A binder to this site on a SpoVG family protein from Devosia had to meet a chemically mixed surface, where leucine and phenylalanine side chains from strands, a helix and a loop lay beside acidic and basic residues. Covering nonpolar groups is generally favorable, whereas polar groups stripped of water need new partners. All structures and outcomes described here were computed predictions, and none was tested experimentally.

Target sequence: MRVIQTHLMAPSGHRTGHTCLGFFDLELSSNVRLYKIALLRMRDGRFRSVAPYAGKNLAATFSPALAERITALALDAFGEHAHAA

Starting nanobody (VHH): QVQLVESGGGLVQAGGSLRLSCAASERISSLKVFGWFRQAPGKEREFVAAIYLVFNLADYADSVKGRFTISRDNNKNTISLQMNSLKPEDTAVYYCAAAKRILLRLDPEKFDHWGQGTQVTVSS

Modelled complex:
Amino acid sequence: MRVIQTHLMAPSGHRTGHTCLGFFDLELSSNVRLYKIALLRMRDGRFRSVAPYAGKNLAATFSPALAERITALALDAFGEHAHAA
Amino acid sequence: QVQLVESGGGLVQAGGSLRLSCAASERISSLKVFGWFRQAPGKEREFVAAIYLVFNLADYADSVKGRFTISRDNNKNTISLQMNSLKPEDTAVYYCAAAKRILLRLDPEKFDHWGQGTQVTVSS
Repeated sequence: MRVIQTHLMAPSGHRTGHTCLGFFDLELSSNVRLYKIALLRMRDGRFRSVAPYAGKNLAATFSPALAERITALALDAFGEHAHAA
Repeated sequence: QVQLVESGGGLVQAGGSLRLSCAASERISSLKVFGWFRQAPGKEREFVAAIYLVFNLADYADSVKGRFTISRDNNKNTISLQMNSLKPEDTAVYYCAAAKRILLRLDPEKFDHWGQGTQVTVSS
């Protein structure tokens, strides 16, 4: 499981009352790639990763353990790719 | 190796202000998270404030919210902590800490680099 690329956003973007920090693409496995996963800063101070909407529904949801792993990888990738900012 | 040096500590009356600074031997843009921690005599080191540089995002302990402000000073390659409305309970040694990766949790154990500390004393 690895992050393919990141896109950092201005902090003013939010969709659910949380702050959107950016988006990333994820290779979940050799057979599955997910695109445009949002990295959020929650009001309680946690980071979360949320799949995009497909119409009215989320395109995917993650178990708590998988979501934590995905978020940790996203934070590492954003740290590596944002050095020029 | 990254070296961190704190400055700006001292003695101040309750209700007063101090500005702490943390200078880094590397450019601060190469570090991902800066934190301020403090330790009073006989107590464990506790979190005060952190800044995630890539997001320009600050986080604070509840006990200091609204009184303390962490900020980046690009002109001086430093991270500062402005401490206003100081209370005797704020008396401690203040430590600057840094990490080369973004931390999911701001535990002291997760920070890679530490300063030697600066004393802040708030008198009644």

Residues were numbered sequentially along each chain, not by an antibody scheme. In the starting model, the binder's CDR2 placed Phe55 among nonpolar target residues and Asp59 beside target Arg41, while CDR1 and CDR3 met the stretch from target Glu68 to Gly79. Each mutant was made from the running best, initially this design.

K32S+V54Q altered Lys32 in CDR1, which touched target Gly79 and hydrogen-bonded to its backbone, and Val54 in CDR2, which rested on target Ala82. The predicted effect on binding, judged against the running best, was a reduction. The mutant could not be placed reliably on the target, and the cost could not be assigned to either substitution.

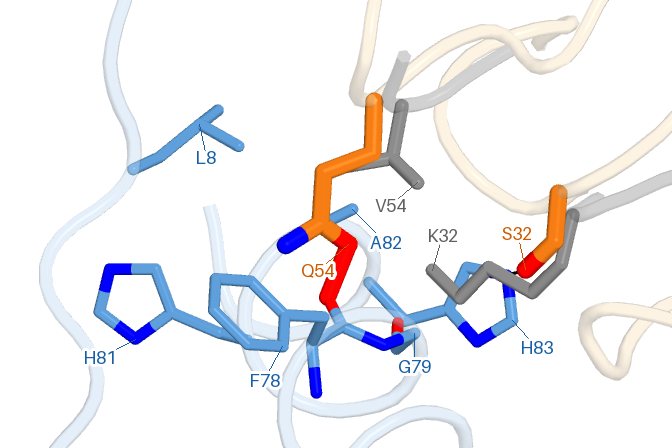
K32S+V54Q is shown near target Phe78, Gly79 and Ala82, with old side chains in gray, new ones in orange and target residues in blue. Each close-up shows one of several predicted models, with close polar atoms joined by dashes; the description keeps to bonds found in a majority of the models.

F55N replaced the CDR2 ring that lay among target Leu8, Leu21, Leu39, Phe47, Leu75 and Phe78. In predicted binding, it made the binder far inferior to the running best. No dependable binding mode emerged. A small polar amide probably left this hydrophobic pocket underfilled and found little to hydrogen-bond with.

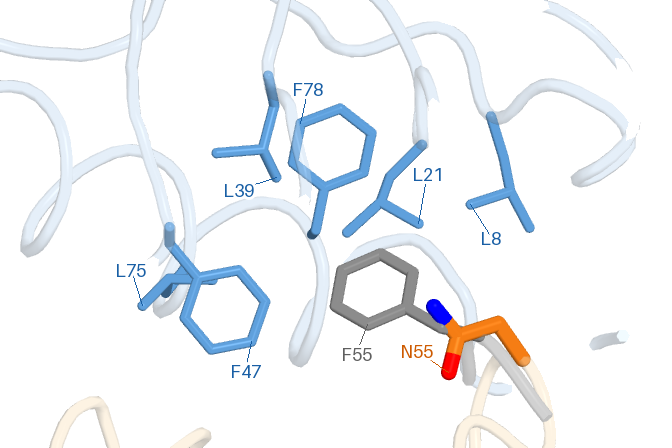
F55N is overlaid on the earlier pose, among target Leu8, Leu21, Leu39 and Phe78.

F55E+D59L changed the same ring together with Asp59 in CDR2, which formed a salt bridge with target Arg41. Carrying both, the binder was expected to bind much worse than the running best. Its position was unresolved. Burying a carboxylate among leucines and removing an ion pair were both plausible penalties.

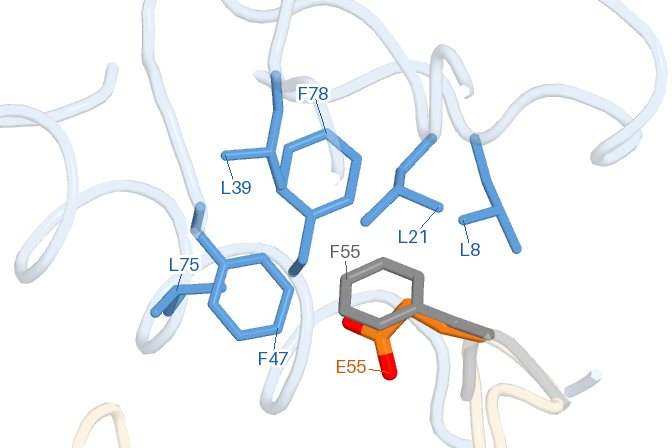
F55E is overlaid on the earlier pose, among target Leu21, Leu39, Phe47 and Phe78.

F55M put a flexible thioether in place of the ring that contacted the target's leucines and phenylalanines. This mutant was predicted to lose much of its affinity, and its contacts could not be assigned. Hydrophobicity alone therefore seemed insufficient, and the flat, rigid shape of phenylalanine probably mattered too.

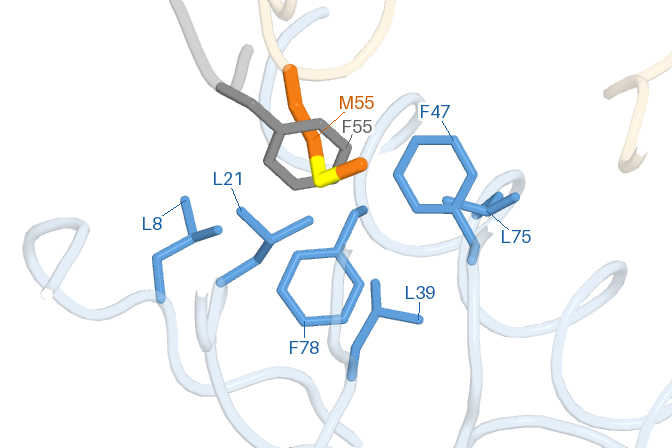
F55M is shown with target Leu8, Leu21, Leu39, Phe47, Leu75 and Phe78.

L57P replaced a CDR2 leucine that leaned against target Arg41. When it was introduced into the running best, modelled binding was greatly weakened. No well-defined complex resulted. Proline lacks an amide hydrogen and restricts the backbone, so it may have distorted the segment carrying binder Phe55 and Asp59.

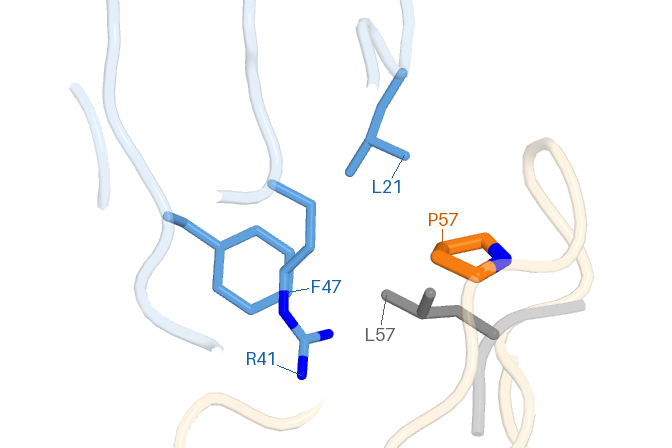
L57P is shown beside target Leu21, Arg41 and Phe47.

I102F enlarged a CDR3 residue that touched target Leu75 and Gly79. Its computed effect on binding, relative to the running best, was a reduction. The new ring could not be located with confidence, but it may have been too bulky to sit so near the target backbone.

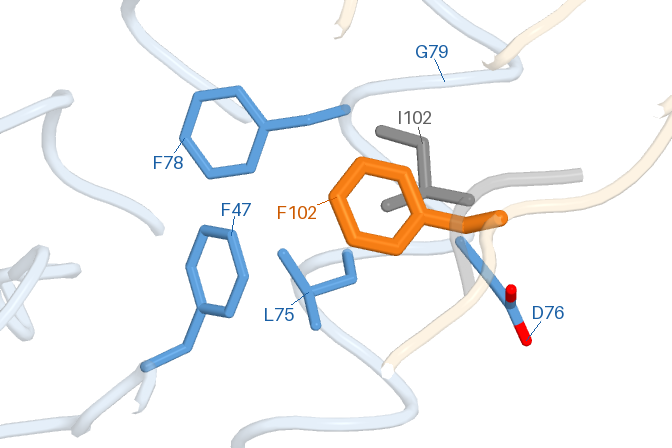
I102F is shown near target Leu75, Phe78 and Gly79.

L31I+L104A changed Leu31 in CDR1, which had no consistent target contact, and Leu104 in CDR3, which lay against target Leu75. In predicted binding, the pair made the binder far superior to the running best, and both substitutions were carried forward. Ile31 still made no lasting contact, Ala104 only grazed target Phe47 and Leu75, and binder Ile102 now reached target Phe78. A shorter side chain at 104 may have let CDR3 settle closer, although neither substitution was tested alone.

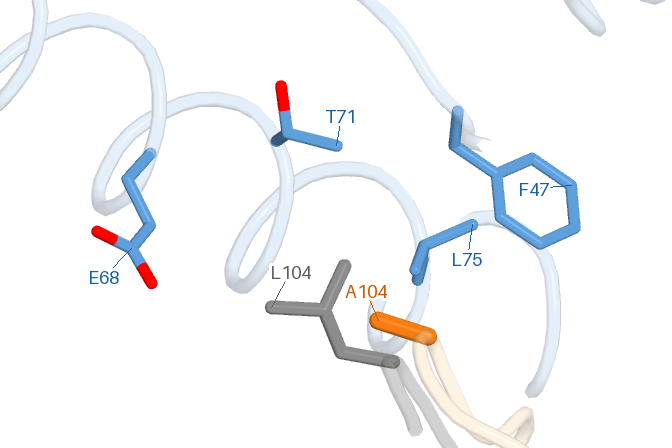
L104A is shown with target Phe47, Glu68, Thr71 and Leu75.

R101N replaced a CDR3 arginine that, in the new running best, formed a salt bridge with target Asp76. With this substitution, the binder was predicted to bind worse. Asn101 had no persistent partner on the target, and binder Ile102 lost its contact with target Phe78. The long cationic side chain had probably helped to hold the loop in place.

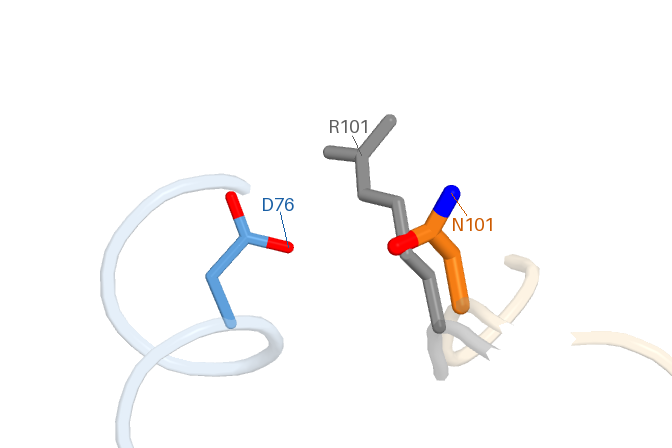
R101N is shown with target Asp76.

I102N put an amide in place of the isoleucine that touched target Leu75, Phe78 and Gly79. The mutant was predicted to gain affinity and became the running best. Asn102 stayed against target Leu75 and hydrogen-bonded to the backbone of Leu75 and Phe78. Binder Lys32 traded its packing against target Gly79 for a salt bridge with Glu80, binder Val54 reached target Phe78 and Gly79, and binder Phe55 lost contact with target Phe47. Helix ends often expose backbone groups, which a compact amide could probably satisfy where a hydrocarbon could not.

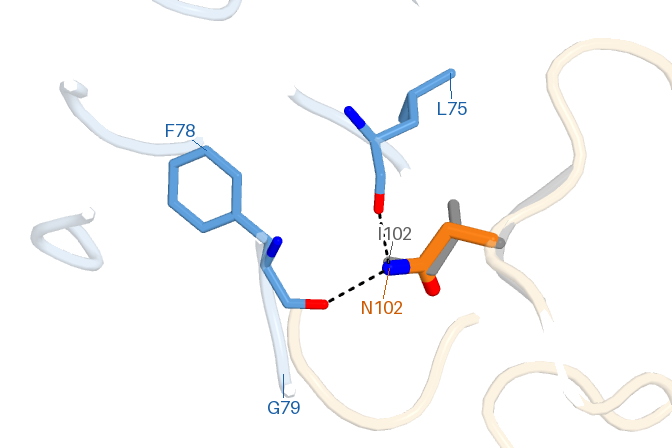
I102N is shown with target Leu75, Phe78 and Gly79.

F55S+A104T altered Phe55, now seated among target Leu8, Leu21, Leu39 and Phe78, and Ala104, which brushed target Phe47 and Leu75. When the pair was introduced into the running best, predicted binding was sharply weakened, and no reliable arrangement was found. Serine probably left the pocket empty, as inferred for asparagine, though threonine may have added to the loss.

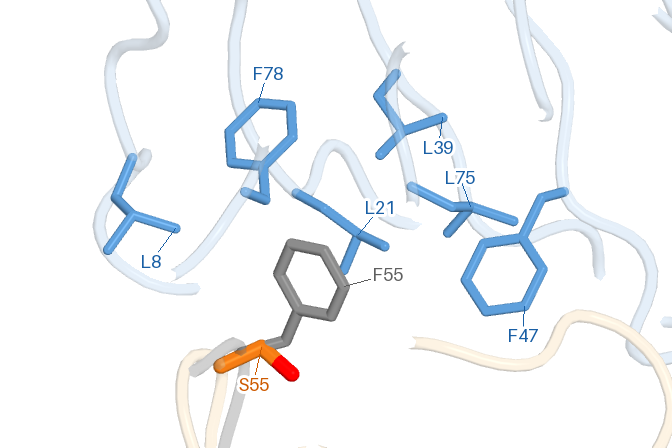
F55S is overlaid on the earlier pose, among target Leu8, Leu21, Leu39 and Phe78.

D59K reversed the charge of the CDR2 residue paired with target Arg41. The expected effect on binding, judged against the running best, was a large reduction. Although the geometry was uncertain, turning an attraction into a repulsion between cations was the simplest explanation.

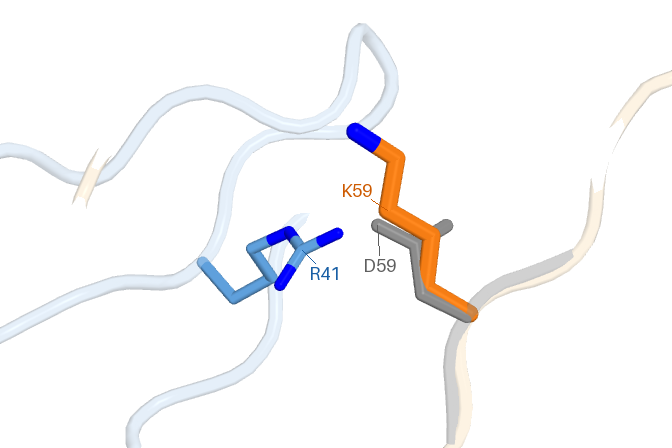
D59K is overlaid on the earlier pose, beside target Arg41.

L103N changed a CDR3 leucine that made only glancing contact with target Phe47. In modelled binding, it left the binder far inferior to the running best. Asn103 lightly touched target Ala72, Leu75 and Asp76. Such marginal contacts did not explain so large a loss, and the leucine may instead have supported the shape of the loop.

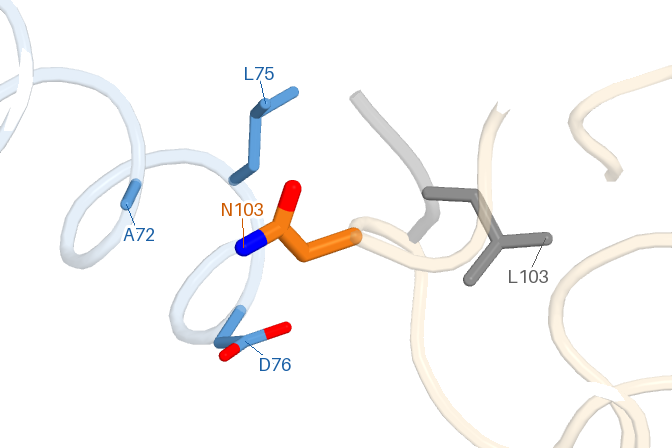
L103N is shown near target Ala72, Leu75 and Asp76.

K32Q+A104G replaced the lysine paired with target Glu80 and the alanine that skimmed target Phe47 and Leu75. Carrying both, the binder was predicted to bind much worse than the running best. Gln32 hydrogen-bonded to the side chain and backbone of target Asp76 and touched Gly79, while Gly104 kept the alanine's faint contacts. Binder Ser29 gained a backbone hydrogen bond to target His83 and binder Val54 met target Ala82, but Asn102 lost its bond to target Phe78. The new contacts apparently did not offset that loss, the missing salt bridge or a more flexible CDR3.

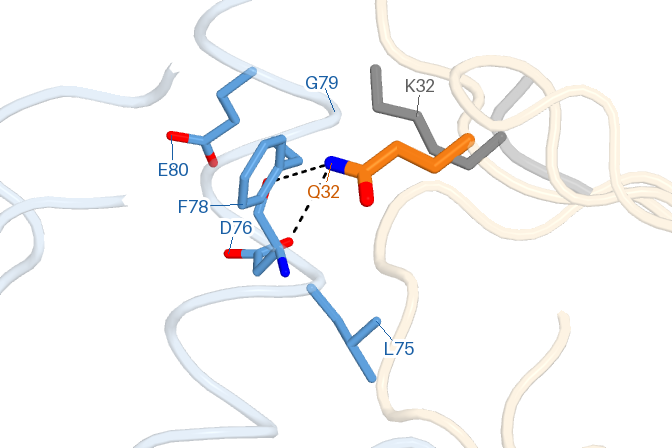
K32Q is shown with target Asp76, Gly79 and Glu80.

F55L+A104I placed branched aliphatic side chains where Phe55 met target Leu8, Leu21, Leu39 and Phe78 and where Ala104 bordered target Phe47 and Leu75. The mutant was expected to lose much of its affinity, and its placement remained unclear. Leucine may have fitted the pocket poorly, or isoleucine may have crowded CDR3.

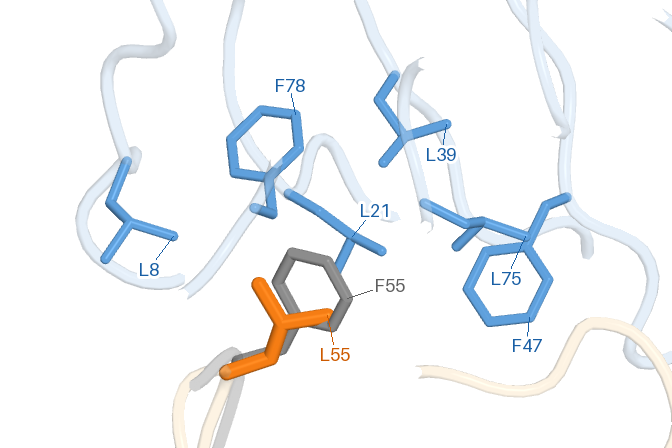
F55L is overlaid on the earlier pose, among target Leu8, Leu21, Leu39 and Phe78.

K32R+N102S changed the partner of target Glu80 and the amide bonded to the backbone of target Leu75 and Phe78. When both entered the running best, computed binding was greatly weakened. Arg32 kept the positive charge but hydrogen-bonded to the backbone of target Gly79 instead of pairing with Glu80. Ser102 still touched target Leu75 but lacked the backbone hydrogen bonds, probably because it was too short. Either change could have dominated.

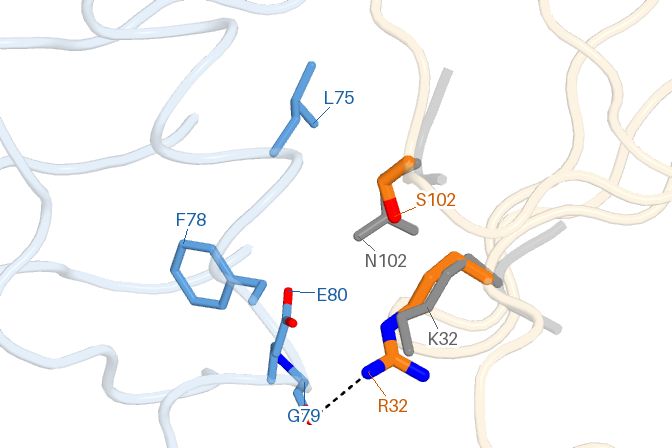
K32R+N102S is shown with target Leu75, Phe78, Gly79 and Glu80.

Y52Q+N102H replaced the CDR2 tyrosine resting on target Phe47 and the asparagine bonded to the target backbone. The predicted effect on binding, relative to the running best, was a large reduction. No trustworthy complex was obtained. Loss of aromatic packing and a poor fit of the larger imidazole were both possible causes.

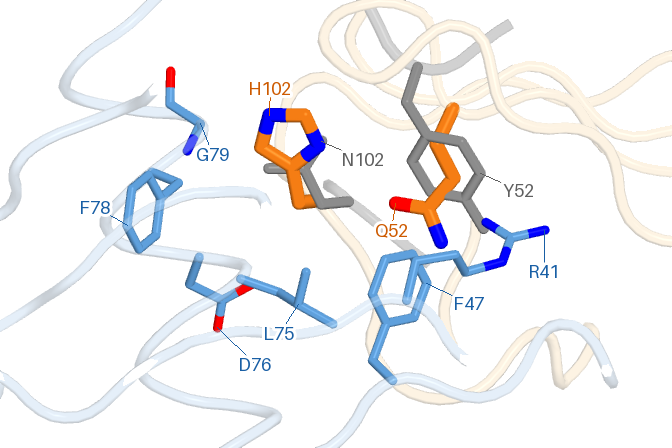
Y52Q+N102H is shown near target Arg41, Phe47, Leu75 and Phe78.

F55I+R101K changed the ring in the target's hydrophobic pocket and the arginine paired with target Asp76. In predicted binding, the pair made the binder far inferior to the running best, and its contacts could not be determined. Both substitutions preserved chemical class, which suggested that shape or reach mattered at one position or both.

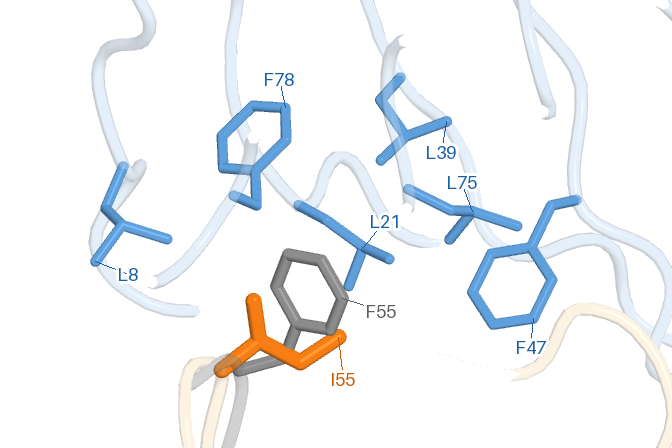
F55I is overlaid on the earlier pose, among target Leu8, Leu21, Leu39 and Phe78.

The best design overall carried L31I+I102N+L104A. It was predicted to bind far better than the starting nanobody, although its interface was modelled with only moderate confidence.

Final sequence: QVQLVESGGGLVQAGGSLRLSCAASERISSIKVFGWFRQAPGKEREFVAAIYLVFNLADYADSVKGRFTISRDNNKNTISLQMNSLKPEDTAVYYCAAAKRNLARLDPEKFDHWGQGTQVTVSS

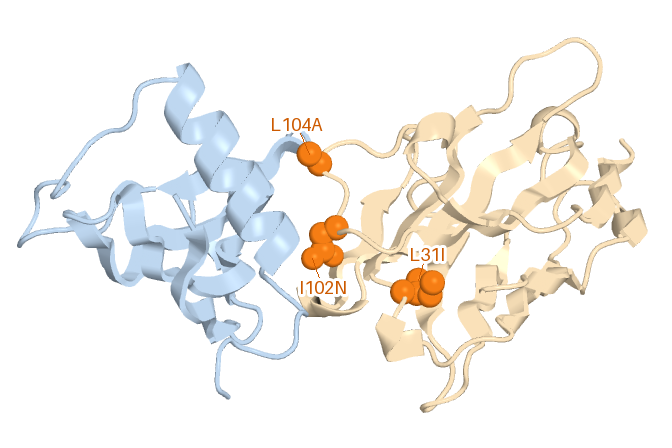
The whole final complex is shown with the target in pale blue, the binder in pale orange and the side chains that differ from the start as orange spheres.

The predictions favored a nonpolar core built on binder Phe55, set among target Leu8, Leu21, Leu39 and Phe78. Every mutant lacking this ring fared far worse, although only asparagine and methionine were tested singly. Around it, binder Tyr52 met target Phe47, Val54 met target Leu8, Phe78 and Gly79, and Leu57 covered target Leu21, Arg41 and Phe47. At the rim, the models favored complementary charges: Asp59 for target Arg41, Arg101 for target Asp76 and, on less direct evidence, Lys32 for target Glu80.

In CDR3, the predictions favored asparagine at 102 to hydrogen-bond with the target backbone at the end of the helix, and leucine at 103 despite its scant contact. Alanine was preferred at 104, though its benefit was never separated from that of Ile31. The changes to avoid were replacing the ring at 55, placing proline at 57 or a positive charge at 59, removing the charge at 101, and introducing a bulky ring at 102 or a small polar residue at 103.